# Mutations in a nanobody directed at a WYL domain-containing protein

The nanobody covered a surface made mostly of β-strands on its target, a WYL domain-containing protein from Thermoactinomycetaceae. Nonpolar isoleucine, leucine and alanine side chains lay there alongside glutamines, a threonine and a glutamate. All structures and binding effects described here were computed, not measured, and may be mistaken.

Target sequence: MVDIVLQQAVRKNEPVEIIYMDNRAGAITQRQIRIYRMTAETVKAYCYERQAVRTFRRDHILAAQRGERRRGSRQ

Starting nanobody sequence: DVQLQASGGGSVQAGGSLRLSCVASQNLSINVPAGWYRQVPGSQRERVALIYRDRIGYAGSVEGRFTISRDNAKNSIYLQMNNLKPEDSAVYYCRAWGSYSYWGQGTQVTVSS

Predicted complex (target, then binder):
């Protein structure tokens, strides 16, 4: 499921929201990213929160969701 | 689909405590992240706390004062809020991640000085 969402975001050049397991033990974060490239082990992406390109470990991406932060269903 | 129902909001004076609960209508996988968000009118929802198994992340503004927890047997997540401040006033929402992201209804927290 996560991989399908990431692959679609790359194909469509769209932002994706991820829940990411930080390099500090016990930490997790939410990131909005735009993916440039994926390998088997990594995702190279622009991270909106850091305003910088970062490399994310694929096995640390716990969840992913495509698209707009604001879906119409809540408004 | 899963419905999430948040409760436990209310009014307290600064320094007080509240405990929020969020119950899922169906079983959630223990292997999905869940969390709490909050929103003041005119702003975007902001992340307050996330939990995944034994891993936890807090927003800096609440770290040390709020504690997220999860009871998988009850399909519930909780937020213990201590030493509340007026800036903690917001509508609090729970969220869980599965095949889709699921949001609960909000519960109002109002902290008066």

Residues were numbered sequentially along each chain, without an antibody scheme. In the starting model, the binder's Pro33 (CDR1) rested on target Ile19 and Leu62, while its Leu50, Tyr52 and Arg55 (CDR2) gathered around target Ile28. Framework Tyr37 hydrogen-bonded to target Gln30. In CDR3, Trp97 lay against target Ile19 and Ala63, Arg95 formed a salt bridge with target Glu17, and both Arg95 and Ser101 hydrogen-bonded to target Gln65.

## Round 1: I56W and R95K

The predicted effect of I56W and R95K on target binding was an improvement. In CDR2, Ile56 had only grazed target Gly26 through Ile28, whereas Trp56 formed a main-chain hydrogen bond with Ile28, of the kind that pairs β-strands. In CDR3, Lys95 gave up both arginine contacts. The binder shifted, bringing its Arg47 to target Gln30 and its Tyr52 to target Ala63, while its Ser101 released target Gln65. Both mutations were carried forward, with their separate contributions unresolved.

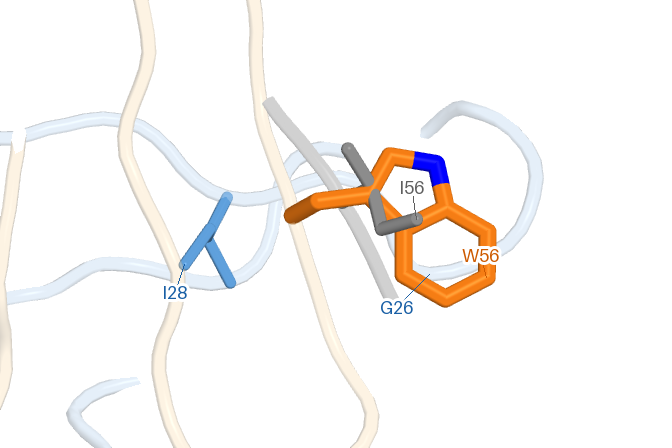
I56W beside target Gly26 and Ile28, with the old side chain in gray, the new one in orange and target residues in blue. Dashes in these pictures mark polar contacts in a single prediction; the text follows the consensus of the predictions, so the two can differ.

## Round 2: P33K, G57E and Y100Q

The P33K, G57E and Y100Q variant was predicted to lose much of its affinity. It could not be placed reliably on the target. Binder Pro33 had rested on target Ile19 and binder Gly57 had skimmed target Ile28, so charges beside these nonpolar residues may have been costly. Tyr100, in CDR3, had lacked a stable partner.

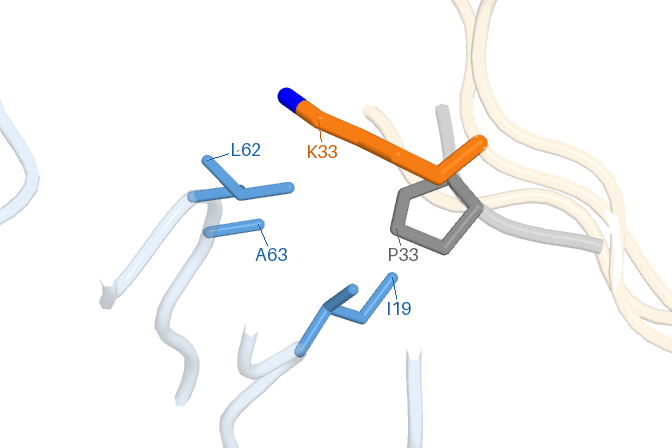
P33K with target Ile19, Leu62 and Ala63.

## Round 3: W97M and Y100T

W97M with Y100T greatly weakened the modelled interaction. In CDR3, Trp97 had spread across target Glu17 through Ile19 and Ala63 through Gln65, but the slimmer Met97 reached only Ile19. Thr100, like the tyrosine, found no lasting partner. The binder moved, separating its Arg47 from target Gln30. New contacts, including a salt bridge from its Lys95 to target Glu17, apparently did not compensate.

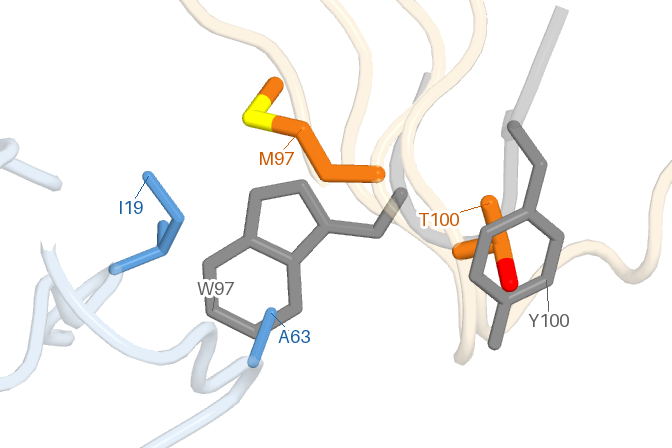
W97M and Y100T, with the binders superimposed, near target Ile19 and Ala63.

## Round 4: R53A

The binder with R53A was computed to be comparable to the best design so far. Neither arginine nor alanine at this CDR2 position engaged the target consistently, which probably explained why removing the charge mattered little. The mutation was not kept.

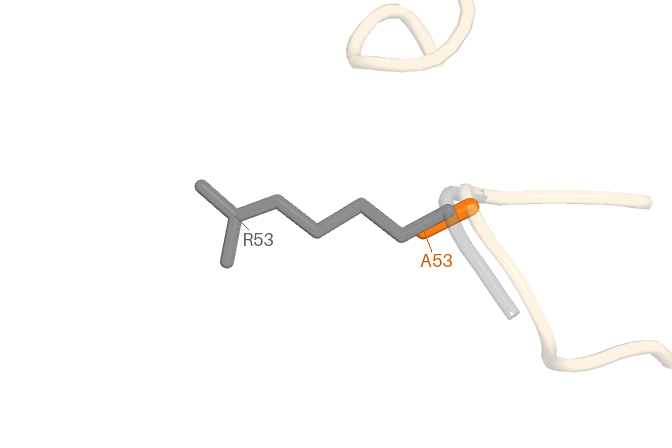
R53A, with no target residue near enough to be drawn.

## Round 5: W97M, S99G and Y100T

The expected effect of W97M, S99G and Y100T on target binding was an improvement. Met97 covered target Glu17, Ile19 and Gln65, still less than the tryptophan had. However, the backbone at binder positions 99 and 100, previously unengaged, now hydrogen-bonded to target Gln65. Binder Ser101 joined in, and binder Lys95 gained a salt bridge with target Glu17.

Only S99G distinguished this variant from that of round 3, so it accounted for the reversal in this background. The flexible glycine may have let the altered CDR3 settle with less strain. All three mutations were carried forward.

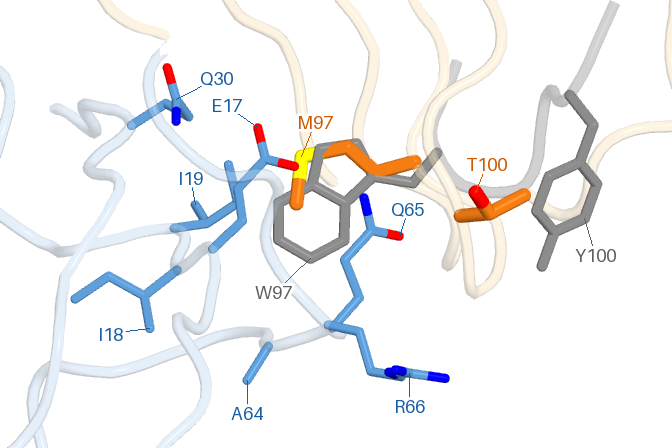
W97M and Y100T among target residues including Glu17, Ile19 and Gln65.

## Round 6: I30D, Y52H and R53K

The I30D, Y52H and R53K variant suffered a large loss of predicted affinity, and its position on the target was uncertain. Binder Tyr52 had lain against target Leu62 and Ala63, a nonpolar patch that may have suited the smaller, more polar histidine poorly. Binder Ile30 and Arg53 had made no persistent contact, although indirect effects remained possible.

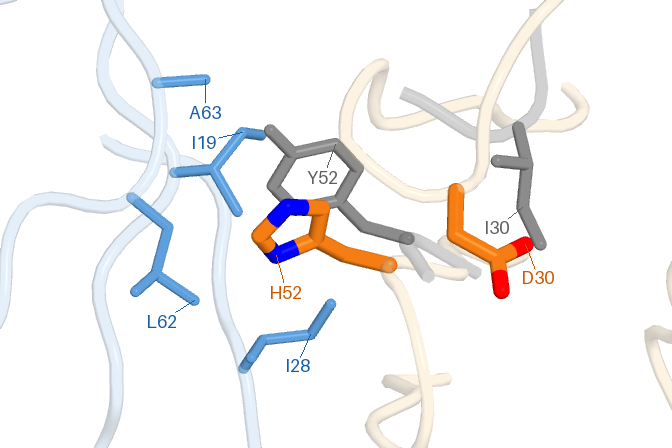
Y52H and I30D with target Ile19, Ile28, Leu62 and Ala63.

## Round 7: S101K

S101K alone sharply weakened the computed interaction. In CDR3, Ser101 had hydrogen-bonded to target Glu17 and Gln65, and lysine held neither. The salt bridge from binder Lys95 also disappeared, as did the backbone bonds from binder Gly99 and Thr100, despite some new packing elsewhere. The small serine thus seemed to support a polar network that a long, charged side chain disrupted.

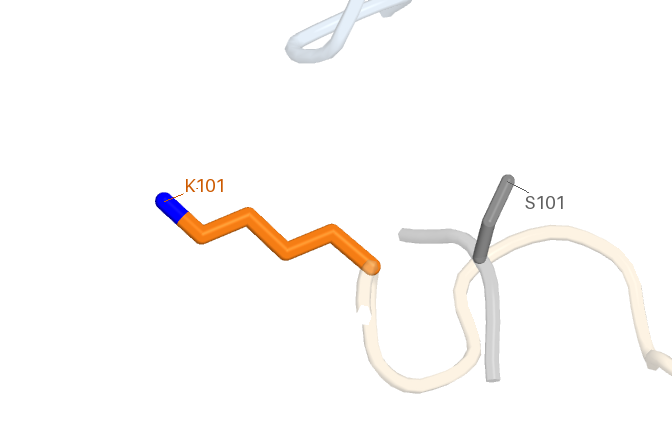
S101K with the binders superimposed and no target residue within drawing range.

## Round 8: L50G and Y52R

The binder with L50G and Y52R was a far weaker predicted hit than the best design so far, with no dependable binding geometry. In CDR2, Leu50 had covered target Ile28 through Gln30, and Tyr52 had covered target Leu62 and Ala63. Deleting one side chain and making the other charged plausibly undermined both patches.

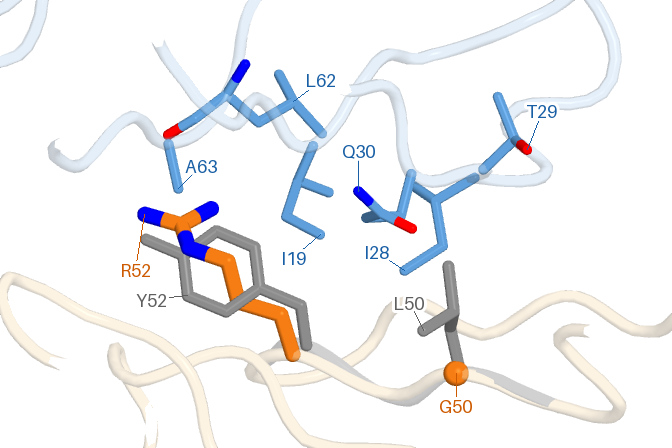
Y52R and L50G overlaid near target Ile28, Gln30, Leu62 and Ala63.

## Round 9: G57L and K95S

The predicted effect of G57L and K95S on target binding was a severe impairment. No reliable complex emerged, leaving only the old contacts as a guide. Serine could not reproduce the salt bridge from binder Lys95 to target Glu17, and leucine may have crowded the spot where binder Gly57 approached target Ile28.

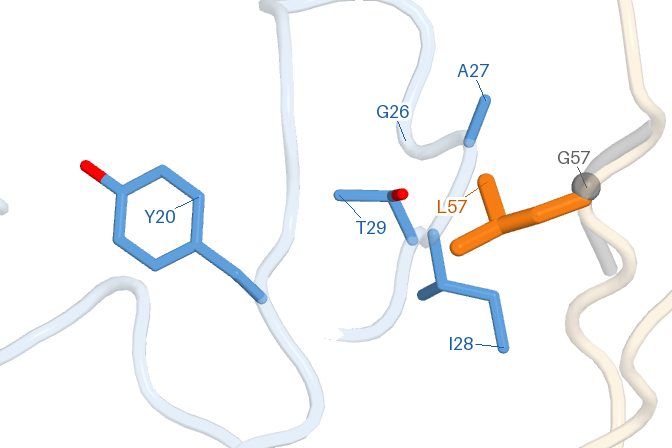
G57L overlaid near target Tyr20 and Gly26 through Thr29.

## Round 10: P33L, G99H and S101G

The P33L, G99H and S101G variant was expected to lose considerable affinity, and its placement was unresolved. It lacked both the proline that had met target Ile19 and the serine hydroxyl suited to target Glu17 and Gln65. Histidine may also have restricted CDR3 where the Gly99 backbone had bonded to target Gln65.

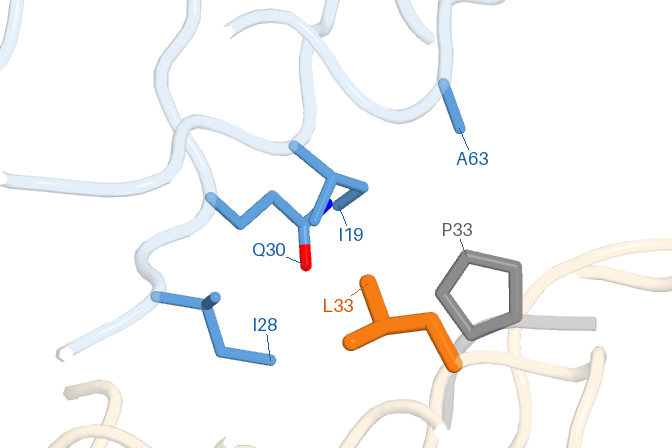
P33L with target Ile19, Ile28, Gln30 and Ala63.

## Round 11: P33T and G57K

P33T with G57K greatly weakened the predicted interaction and left no trustworthy model of the interface. Threonine put a polar group where binder Pro33 had met target Ile19, and lysine added bulk and charge where binder Gly57 had skimmed target Ile28. Either could have been responsible.

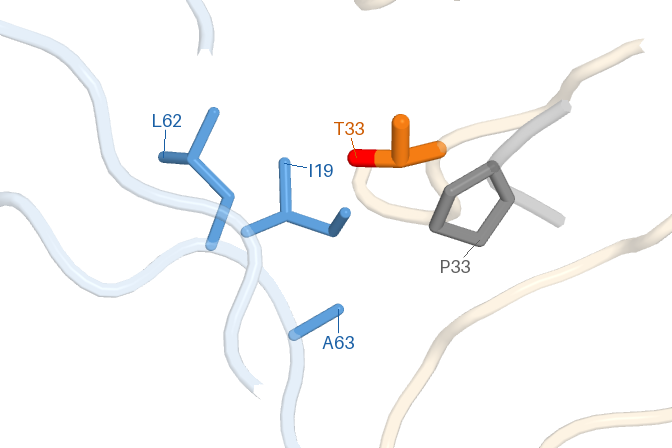
P33T with target Ile19, Leu62 and Ala63.

## Round 12: P33L and L50F

The binder with P33L and L50F was computed to be much weaker than the best design so far and found no convincing orientation. Both replacements were nonpolar, which suggested that shape mattered where binder Pro33 met target Ile19, where binder Leu50 met target Ile28 through Gln30, or at both sites.

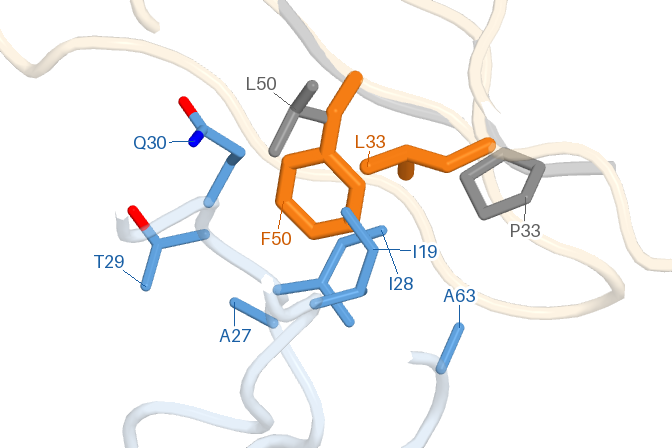
L50F and P33L overlaid near target Ile19, Ala27 through Gln30, and Ala63.

## Round 13: L50W and T100Y

The expected effect of L50W and T100Y on target binding was a major impairment. The new contacts could not be established. Tryptophan may have been too large for the place binder Leu50 occupied against target Ile28 through Gln30. Restoring tyrosine in CDR3 may also have disturbed the backbone bond from Thr100 to target Gln65.

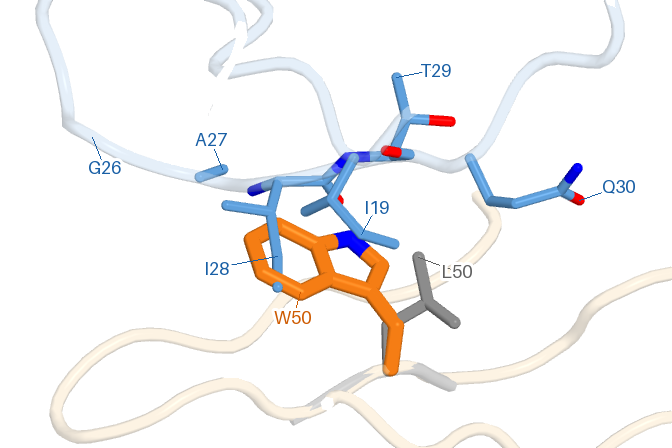
L50W overlaid near target Ile19 and Gly26 through Gln30.

## Round 14: R55L, G98Q and S101P

The R55L, G98Q and S101P variant lost much of its modelled affinity. In CDR2, Leu55 still lay against target Ile28 but lacked the arginine's hydrogen bond to the backbone of target Gly26. In CDR3, Pro101 touched target Glu68 instead of bonding to Glu17 and Gln65, while Gln98, like the glycine, only brushed target Gln65. The missing hydrogen bonds offered the likeliest explanation.

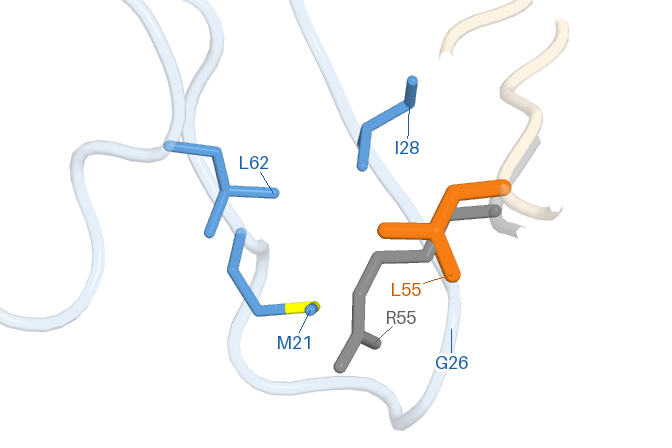
R55L with target Met21, Gly26, Ile28 and Leu62.

## Round 15: G98Y and S101L

G98Y with S101L severely weakened the computed interaction, and no clear binding mode remained. Leucine could not supply the side-chain hydrogen bonding of binder Ser101 near target Glu17 and Gln65, echoing earlier replacements there. The effect of a bulky tyrosine where binder Gly98 had brushed target Gln65 could not be separated out.

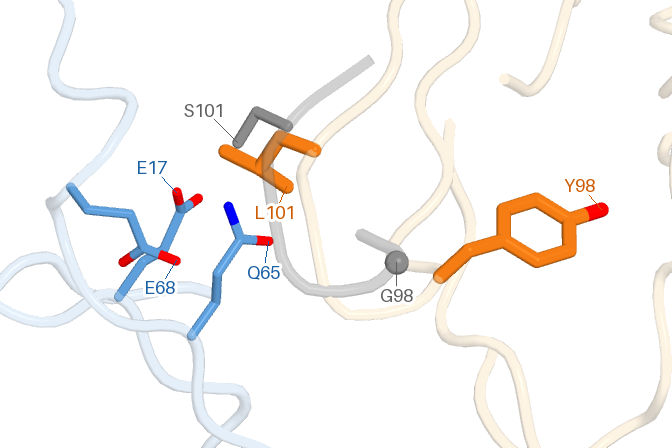
S101L and G98Y with target Glu17, Gln65 and Glu68.

## Round 16: W56T and K95R

The binder with W56T and K95R was a far weaker predicted hit than the best design so far. Its Arg95 kept the salt bridge with target Glu17 and added a hydrogen bond to target Gln30, but its Thr56 lost the main-chain bond with target Ile28. Binder Arg47, Leu50 and Tyr52 also lost contacts, with target Thr29, Gln30 and Ala63 respectively. This pattern suggested loosening around CDR2, though neither mutation was tested alone.

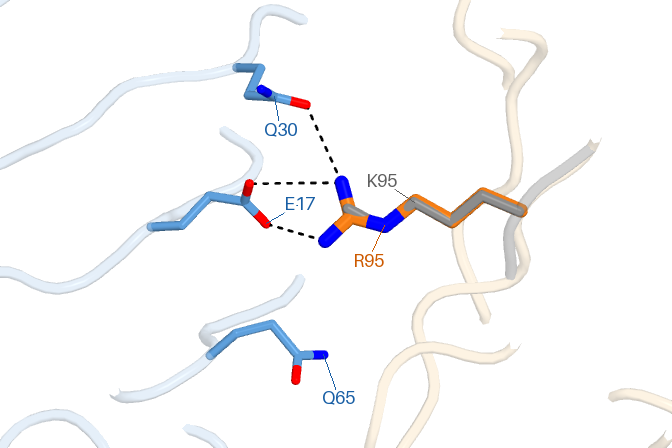
K95R, with the binders superimposed, near target Glu17, Gln30 and Gln65.

## Round 17: A34M

The predicted effect of A34M on target binding was roughly neutral. Neither alanine nor methionine at this CDR1 position made lasting contact with the target, so the added nonpolar surface apparently went unused. Alanine was retained.

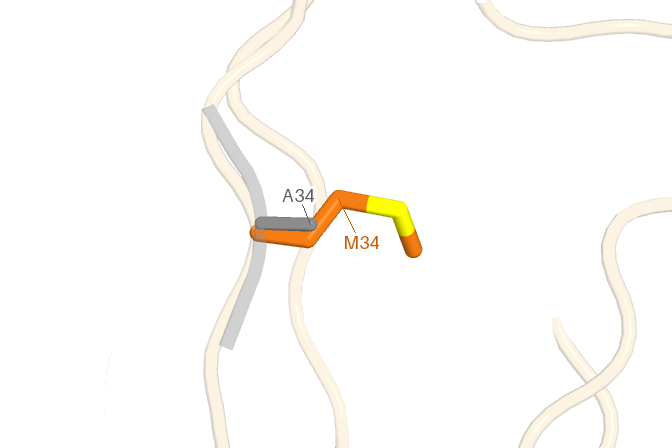
A34M, with no target residue close enough to be shown.

## Round 18: G98L

The G98L variant gained predicted affinity. Like the glycine it replaced in CDR3, Leu98 made only glancing contact with target Gln65, so its own contacts did not explain the gain. Elsewhere, binder Tyr52 acquired a hydrogen bond to the backbone of target Leu62, possibly through a subtle adjustment of the loops. The mutation was carried forward.

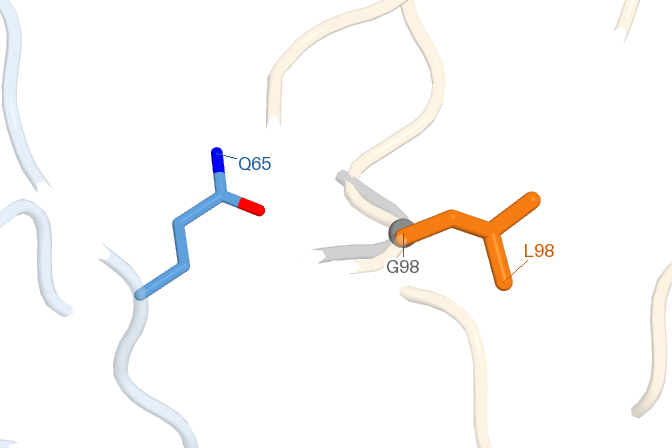
G98L beside target Gln65.

## Round 19: I51F, M97F and G99V

Together, I51F, M97F and G99V greatly weakened the modelled interaction. Binder Phe51 only grazed target Ile28, as the isoleucine had. In CDR3, Phe97 kept the methionine's partners and added target Gln30, and Val99 preserved the backbone bond to target Gln65. Binder Tyr52 lost its bond to target Leu62, but the contacts hardly explained so large a decline. Strain from the bulkier side chains was one possibility.

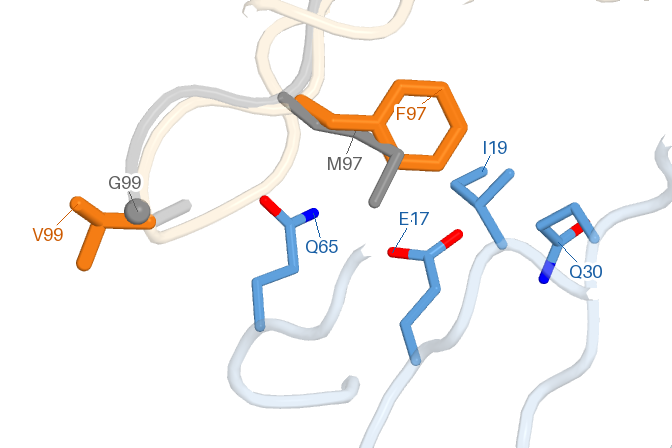
M97F and G99V with target Glu17, Ile19, Gln30 and Gln65.

## The resulting design

The best design overall came from round 18 and carried I56W, R95K, W97M, G98L, S99G and Y100T. It was predicted to bind far better than the starting nanobody, and its interface was modelled with confidence.

Final nanobody sequence: DVQLQASGGGSVQAGGSLRLSCVASQNLSINVPAGWYRQVPGSQRERVALIYRDRWGYAGSVEGRFTISRDNAKNSIYLQMNNLKPEDSAVYYCKAMLGTSYWGQGTQVTVSS

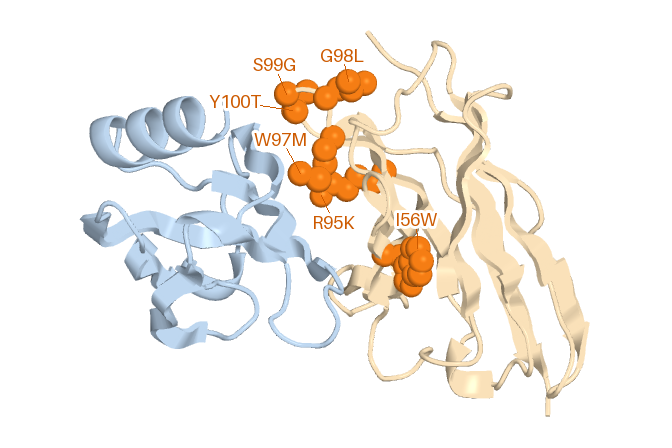
The whole final complex, with the target in pale blue, the binder in pale orange and side chains that differ from the start as orange spheres.

## What the predictions favored

On the nonpolar part of the target, the predictions favored binder Pro33 against target Ile19, Leu50 along target Ile28 through Gln30, and Tyr52 over target Leu62 and Ala63. Nearby, binder Trp56 paired its backbone with target Ile28, and binder Arg55 combined packing on that residue with a hydrogen bond to target Gly26. Framework Tyr37, Arg47 and Glu63 added polar contacts with target Gln30, Thr29 and Arg24 respectively, but were never varied.

Around target Glu17 and Gln65, the predictions favored a CDR3 with a positive charge at position 95 and a small hydroxyl side chain at 101. The case for Ser101 was the most direct, since replacing it alone with lysine dismantled the surrounding network. Flexible Met97 and small, polar Thr100 were favored only in the company of Gly99, and leucine was preferred to glycine at 98.

The predictions argued against replacing binder Pro33 or Ser101, removing the Leu50 side chain or making it aromatic, exchanging Tyr52 for histidine or arginine, and adding bulk or charge at Gly57. Most of these cautions rested on combined mutations and were therefore less certain for any single position. The substitutions tried alone at binder positions 34 and 53, which did not engage the target, offered no predicted benefit.